Interviewer: The starting design is a nanobody with this sequence: EVQLVESGGGLVQPGGSLRLSCAASGFTFKPNHRIGWVRRAPGKGEELVARIYLGNGDTSYADSVKGRFTISADISKNTAYLQMNSLRVEDTAVYYCAKLVRIFPGDEYYADYWGQGTLVTVSS

Its target is an AraC-like ligand binding domain protein from Lactobacillus, possibly just one domain of it: MLVDYPAGKRRQGGQADDYLITAISFLEDNFTDPACTISELCQQLGLSRSYIYNLFRNKTERSPQQFLTQLRMDQAKELLASSDLTVQAIAHSVGYNDSFTFSKAFKRYQGLSPKSWRQIKNDGN

The two are predicted to dock like this:
Amino acid sequence: MLVDYPAGKRRQGGQADDYLITAISFLEDNFTDPACTISELCQQLGLSRSYIYNLFRNKTERSPQQFLTQLRMDQAKELLASSDLTVQAIAHSVGYNDSFTFSKAFKRYQGLSPKSWRQIKNDGN
Amino acid sequence: EVQLVESGGGLVQPGGSLRLSCAASGFTFKPNHRIGWVRRAPGKGEELVARIYLGNGDTSYADSVKGRFTISADISKNTAYLQMNSLRVEDTAVYYCAKLVRIFPGDEYYADYWGQGTLVTVSS
Repeated sequence: MLVDYPAGKRRQGGQADDYLITAISFLEDNFTDPACTISELCQQLGLSRSYIYNLFRNKTERSPQQFLTQLRMDQAKELLASSDLTVQAIAHSVGYNDSFTFSKAFKRYQGLSPKSWRQIKNDGN
Repeated sequence: EVQLVESGGGLVQPGGSLRLSCAASGFTFKPNHRIGWVRRAPGKGEELVARIYLGNGDTSYADSVKGRFTISADISKNTAYLQMNSLRVEDTAVYYCAKLVRIFPGDEYYADYWGQGTLVTVSS
């Protein structure tokens, strides 16, 4: 059920839920910027790292870093499947300064390097 | 300031059609955004009737409106739409446009922002 806020702004309701919605919105709006980190999220919301961690754990079963990484990797998978962009260009477009760091993170989450994953998608299904 | 402004509501006879618009300002629609339409009928709670994922155009509808309502968006115009066909008296409600966030595993959605709403009245 959606939270009712008819005045065109996010409602001030249960404070933990408001902070979680704000945090997720911040990550969704900014994940392509490498400056978007969990530290920056905490600074922007004025909340401690432990508070943000517990907020995400209690409501989503994921850490805030896992949530951010999933946003970046989901977009990267879409770009790998739908375009001819280089791995370096994709890494930069999803918030990594460095394609080596991106490729390691991608392999950790998908089980294959970005190049290998793209080739399997192109070769089979 | 972030705003969502709905328009296109009005009075219509059963079986008629309306098209609602939702213009965003203060932020720009992005491929990872989700937009939804929520309605509140007199004496009832909120119902998410339609949502769209802007990245690939995937849509979802409440059973009460499937086959009759169509959500769409034009990212270049920063606007989302709800085409409502074959309107019924029970569709009478205030309709709100909302920017949605997905919080839990599964398809649970919460409104980050929503507008003041536009009234749709279906009456003979």

With each chain numbered sequentially, how does the nanobody sit?

Designer: Its CDR1 and K99 make polar contacts around target S25, E28 and D29. In CDR3, V101, I103 and Y110 cover target L20, I21 and I24, while the framework meets the target's N-terminal tail. These structures are predictions, and every outcome comes from comparing computed interfaces, with nothing measured.

Interviewer: What happens with H33L and Y110F?

Designer: H33 hydrogen-bonds to target D29, and Y110 rests on target I21. Predicted binding is weaker, and the variant has no reliable placement. Leucine cannot keep that hydrogen bond, which may be the cost.

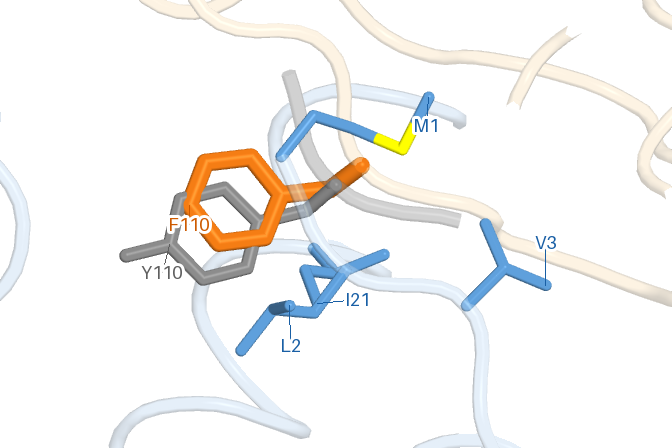
Y110F is shown near target M1, L2, V3 and I21, with the old side chain gray, the new one orange and target residues blue. These views use one predicted model apiece and draw its polar contacts as dashes; the text counts only contacts that most of the models share.

Interviewer: And P105G with Y109L, both in CDR3?

Designer: P105 grazes target T60 and E61, and Y109 grazes target M1 and L2. The variant ranks lower than the start, with no dependable pose. Glycine in place of proline may loosen the loop.

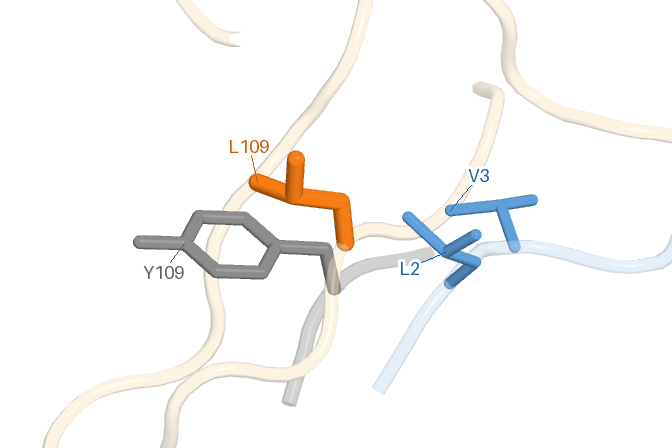
Y109L is shown beside target L2 and V3.

Interviewer: What about G55L and D112A?

Designer: G55, in CDR2, has no stable contact. D112, in CDR3, forms a salt bridge with target R10, lies against I21 and hydrogen-bonds to S25. The modelled interface improves, making this the baseline, the design that further edits build on. The nanobody shifts, L55 meets target E78, A112 keeps only faint contacts, and K99 gains a salt bridge to target E28. Added packing or less negative charge near an acidic patch could explain it.

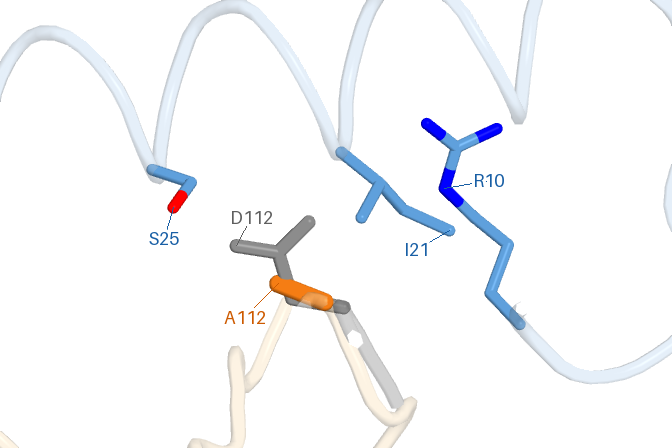
D112A is shown with target R10, I21 and S25.

Interviewer: How do L100N and Y110F fare?

Designer: L100, in CDR3, brushes target E28, and Y110 still rests on target I21. The variant comes out far behind in the prediction, without a credible pose. Leucine may support the loop's shape, since its slight contact explains little.

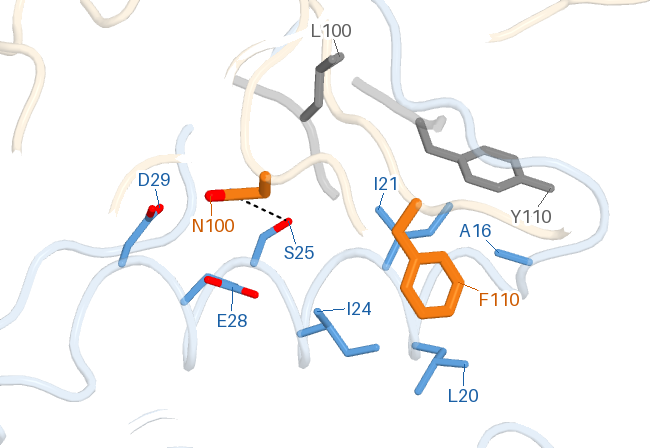
Y110F and L100N are shown with target residues including I21, I24, S25 and E28.

Interviewer: What do H33N and V101T do?

Designer: H33 hydrogen-bonds to the target's E28 backbone and D29, while V101 covers target I21, I24 and S25. The predicted effect is negative. In a shifted pose, N33 only skims target D29, and T101 keeps target I21 and hydrogen-bonds to E28. That bond probably cannot repay the lost bonds and packing.

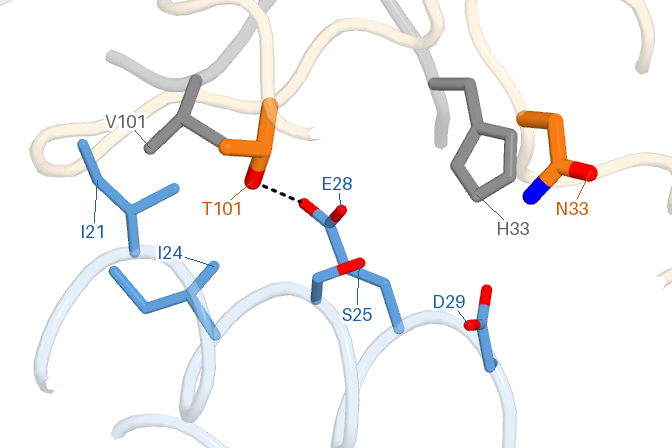
V101T and H33N are shown with target I21, I24, S25, E28 and D29.

Interviewer: And I103N with Y113F?

Designer: I103 lies against target L20 and I21, and Y113, also in CDR3, hydrogen-bonds to target S25 and D29. The modelled interface deteriorates. The pose moves, N103 only brushes target K59 and T60, F113 has no stable partner, and K99 loses its bond to target S25. Losing either the hydrophobic cover or the hydroxyl could be responsible.

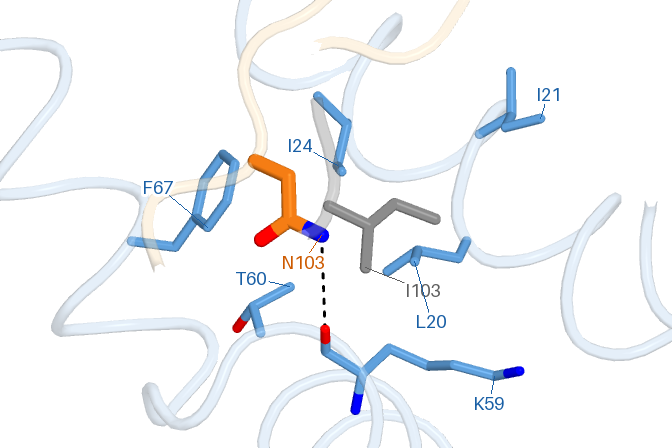
I103N is shown with target L20, I21, I24, K59, T60 and F67.

Interviewer: What comes of K30P and K99H?

Designer: K30, in CDR1, skims target residues E28 through T32. K99 hydrogen-bonds to target S25 and forms salt bridges with E28 and D29. Predicted binding is much weaker, and no trustworthy pose emerges. Shorter, mostly neutral histidine probably cannot replace lysine, though proline may also distort CDR1.

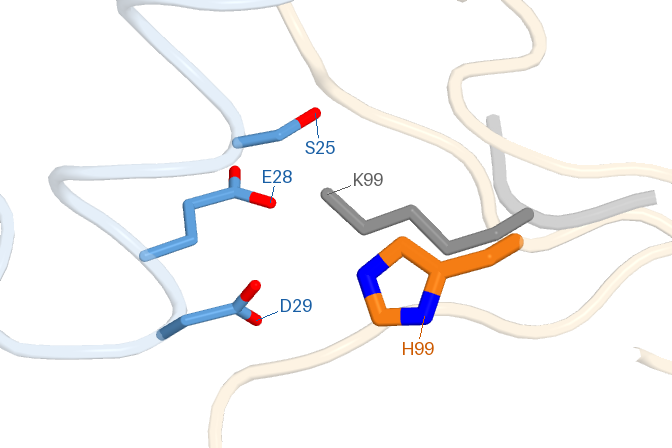
K99H is shown with target S25, E28 and D29.

Interviewer: How about N32Q with Y110F?

Designer: N32, in CDR1, touches target F31 and L71, and Y110 touches target I21. This variant ranks higher and becomes the baseline. Q32 keeps target F31 and hydrogen-bonds to the E28 backbone, while F110 stays on target I21. As the pose shifts, N56 bonds to target E78, and I103 and F104 reach target T60. Glutamine's extra length may help, but neither edit is isolated.

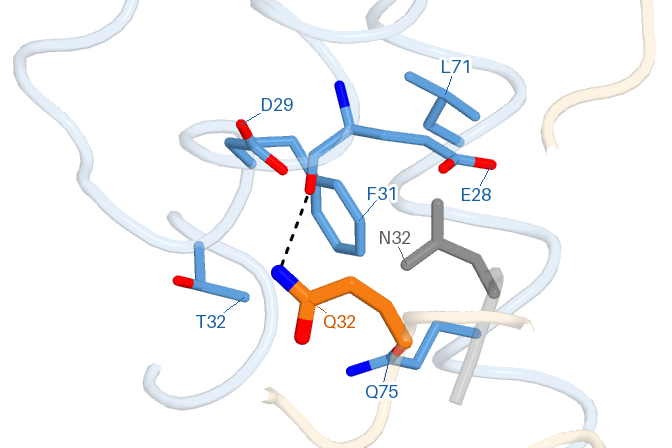
N32Q is shown with target E28, D29, F31, T32, L71 and Q75.

Interviewer: What about R34S and L55Q?

Designer: R34, in CDR1, grazes target E28, and L55 lies against target Q75 and E78. The variant comes out behind in the prediction. The pose shifts, S34 has no stable contact, and Q55 hydrogen-bonds to target Q75, but N56 loses its bond to target E78. Leucine may fit better against the carbon stems of those polar side chains.

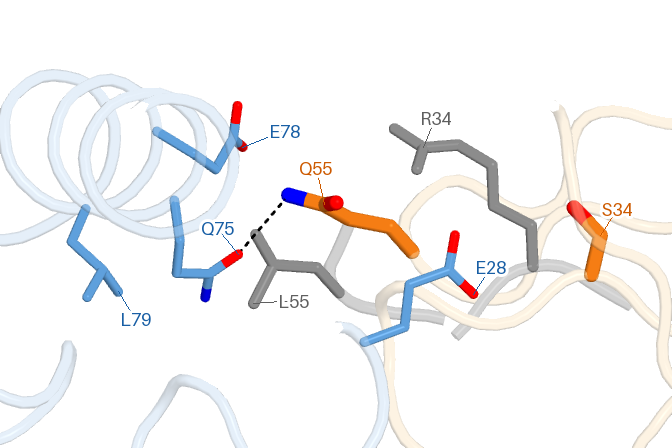
L55Q and R34S are shown with target E28, Q75, E78 and L79.

Interviewer: And Q32M with K99Y?

Designer: Q32 holds the target's E28 backbone and F31, and K99 holds target S25 and D29. The predicted effect is strongly negative, leaving no reliable placement. Removing an amide and a positive charge together plausibly strips away neighbouring polar anchors.

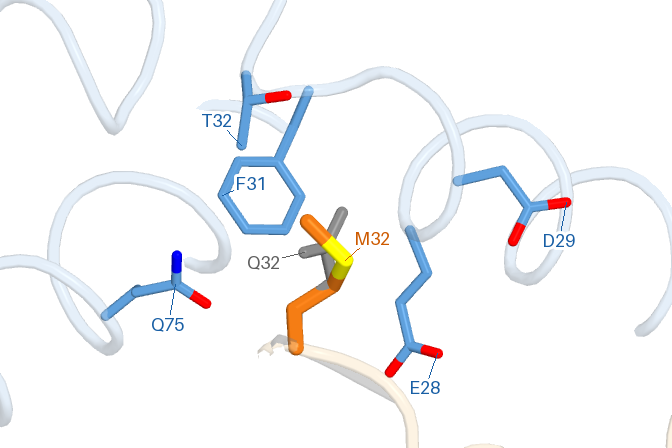
Q32M, laid onto the earlier design's pose, is shown with target E28, D29, F31, T32 and Q75.

Interviewer: What if K99Y comes with F104Q?

Designer: K99 has those same bonds, and F104, in CDR3, rests on target T60 and R62. Predicted binding is weaker. Y99 only skims target S25, E28 and D29, while Q104 bonds to the target's T60 backbone. K30 gains a salt bridge to target D29, apparently too little compensation. The milder loss hints that Q32M added harm in the previous variant.

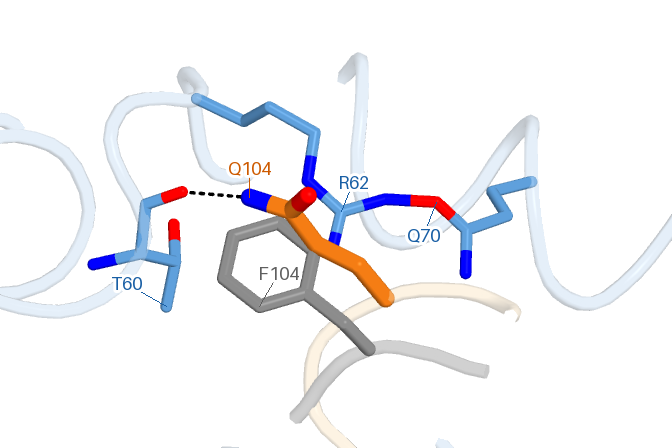
F104Q is shown with target T60, R62 and Q70.

Interviewer: How do L55K and F110Y turn out?

Designer: L55 contacts target Q75 and E78, and F110 contacts target I21. The variant ranks lower. K55 touches target E78 without forming a salt bridge, and Y110 keeps target I21. The pose shifts, costing N56 its bond to target E78, and I103 and F104 their contact with target T60. Those contacts arrived alongside F110, so the reversal may matter, as may losing leucine.

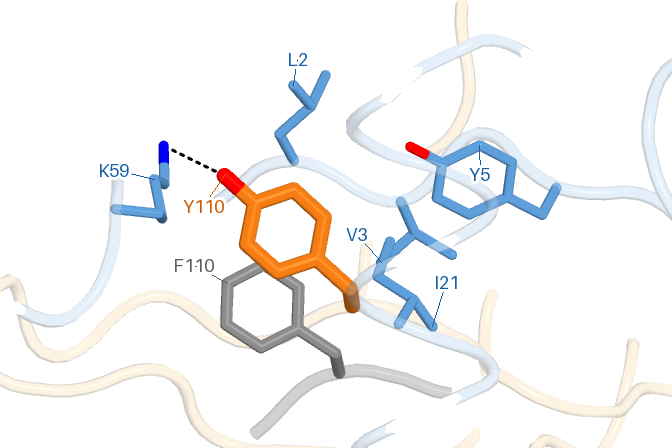
F110Y is shown with target L2, V3, Y5, I21 and K59.

Interviewer: What about Q32Y and R102L?

Designer: Q32 engages target E28 and F31, while R102, in CDR3, brushes target I24 and F67. The modelled interface deteriorates sharply, with no dependable pose. Tyrosine may be too bulky there, though losing arginine could contribute.

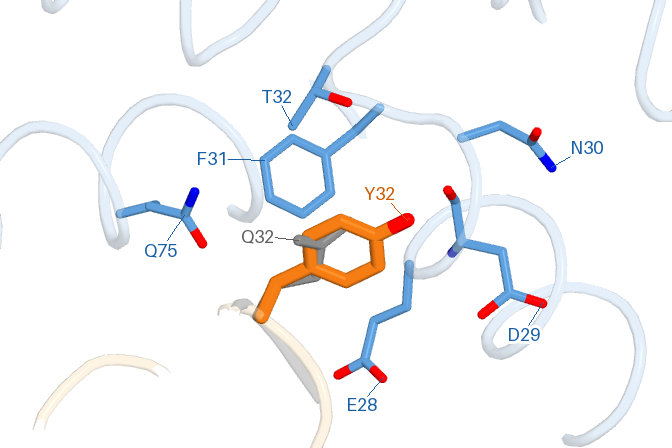
Q32Y, laid onto the earlier design's pose, is shown with target E28 through T32 and Q75.

Interviewer: And Q32Y with E108Y?

Designer: Q32 has the same partners, and E108, in CDR3, has no stable one. This variant ranks far lower, again without a credible pose. Suspicion falls on the shared Q32Y, which removes the amide that bonds to the target backbone.

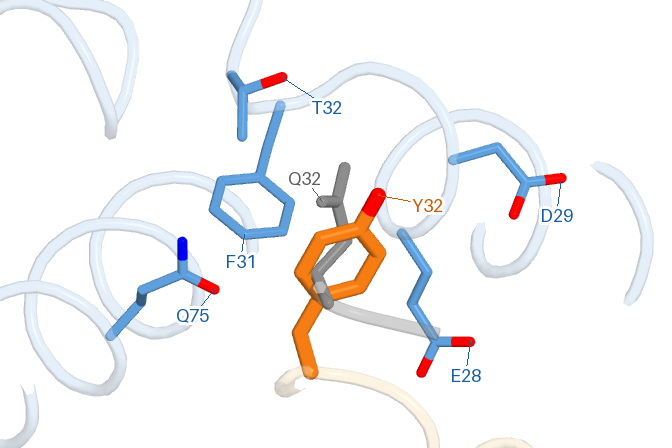
Q32Y is shown with target E28, D29, F31, T32 and Q75.

Interviewer: What do V101Y and P105A do?

Designer: V101 sits on target I24 and S25, and P105 grazes target Q70 and D74. The predicted effect is negative. Y101 keeps valine's partners and adds target E28, and R102 gains a salt bridge to target D74. But in the shifted pose K99 loses its bond to target S25, and I103 and F104 leave target T60. The large ring may displace its neighbours.

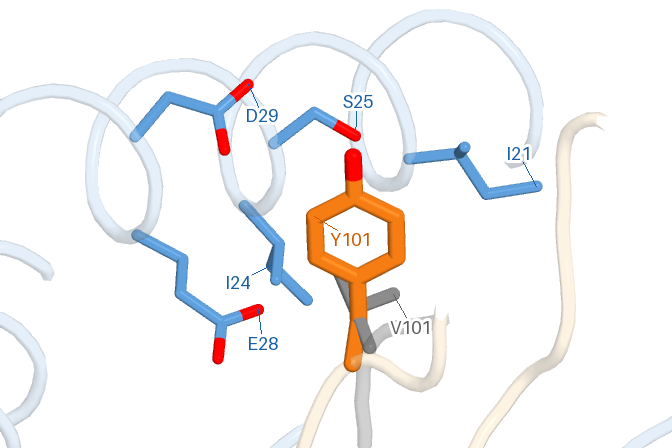
V101Y is shown with target I21, I24, S25, E28 and D29.

Interviewer: How about R34Y with F104W?

Designer: R34 skims target E28, and F104 rests on target T60 and R62. Predicted binding weakens. Y34 finds no stable partner, W104 settles on target F67 and Q70, and K99 loses its bond to target S25. Accommodating tryptophan may be what shifts the pose.

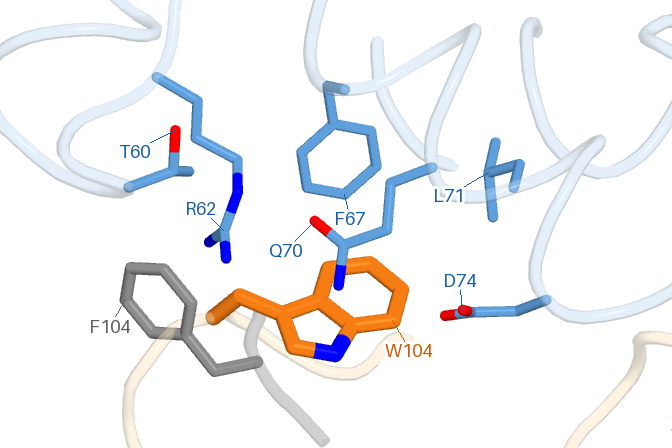
F104W is shown with target T60, R62, F67, Q70, L71 and D74.

Interviewer: And P105N with Y113T?

Designer: P105 lightly touches target Q70 and D74, and Y113 now only brushes target S25. The variant comes out ahead in the prediction and becomes the baseline. N105 hydrogen-bonds to target R62 and Q70, T113 has no stable contact, and I103 leaves target T60. The amide's new bonds are the likeliest reason, although T113 could contribute.

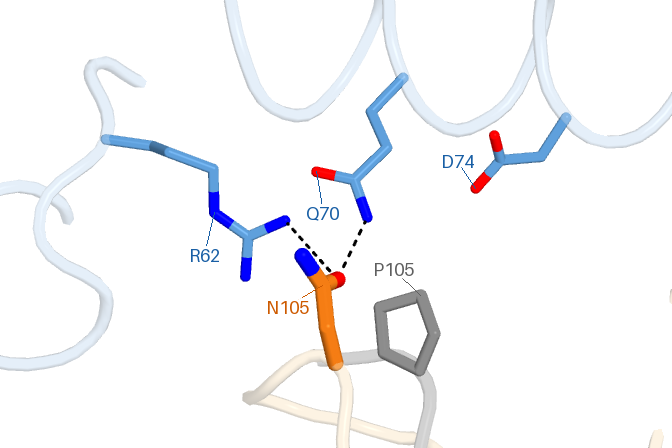
P105N is shown with target R62, Q70 and D74.

Interviewer: What happens with K30R and F104G?

Designer: K30 hydrogen-bonds to the target's D29 backbone, and F104 now only skims target K59, T60 and R62. The variant ranks lower. R30 merely grazes target T32, and G104 has no stable contact. The lost bond or a more flexible CDR3 could explain it.

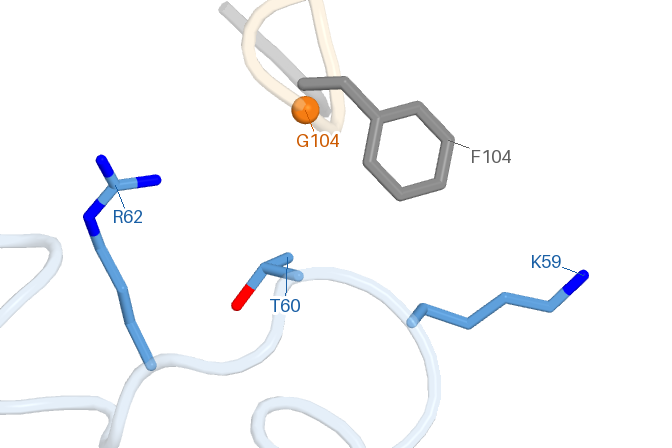
F104G is shown with target K59, T60 and R62.

Interviewer: Which design is best overall?

Designer: The one carrying N32Q, G55L, P105N, Y110F, D112A and Y113T. It ranks far above the start, with moderate confidence in its predicted interface. Its sequence is: EVQLVESGGGLVQPGGSLRLSCAASGFTFKPQHRIGWVRRAPGKGEELVARIYLLNGDTSYADSVKGRFTISADISKNTAYLQMNSLRVEDTAVYYCAKLVRIFNGDEYFAATWGQGTLVTVSS

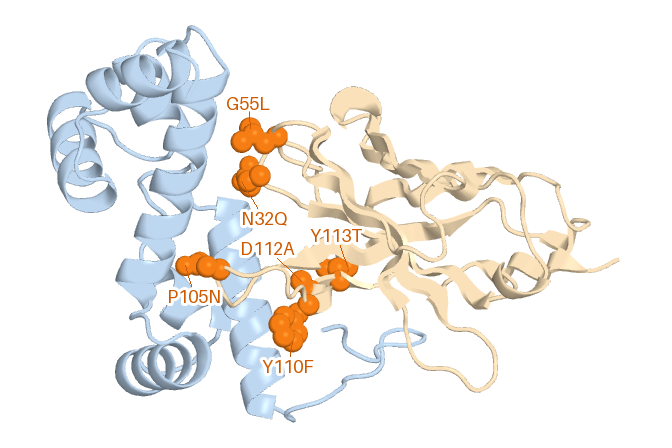
The final complex is shown with the target pale blue, the binder pale orange and side chains that differ from the start as orange spheres.

Interviewer: What does this target want from a binder?

Designer: The edits come in pairs, so individual preferences are inferred. The predictions favor polar anchors around target S25, E28 and D29: lysines at binder positions 30 and 99, glutamine at 32 and histidine at 33. Beside them, they favor hydrophobic V101, I103 and F110 over target L20, I21 and I24. At the edges, they favor L55 against target Q75 and E78, N56 bonding to target E78, and the N105 amide bonding to target R62 and Q70.

They disfavor variants that replace K99, put methionine or tyrosine at binder position 32, make 55, 100, 101 or 103 polar, or enlarge 101. Variants that replace F104 or put glycine at 105 also fall behind. A new contact seems to offer little in these predictions when it costs the nanobody its central polar anchors.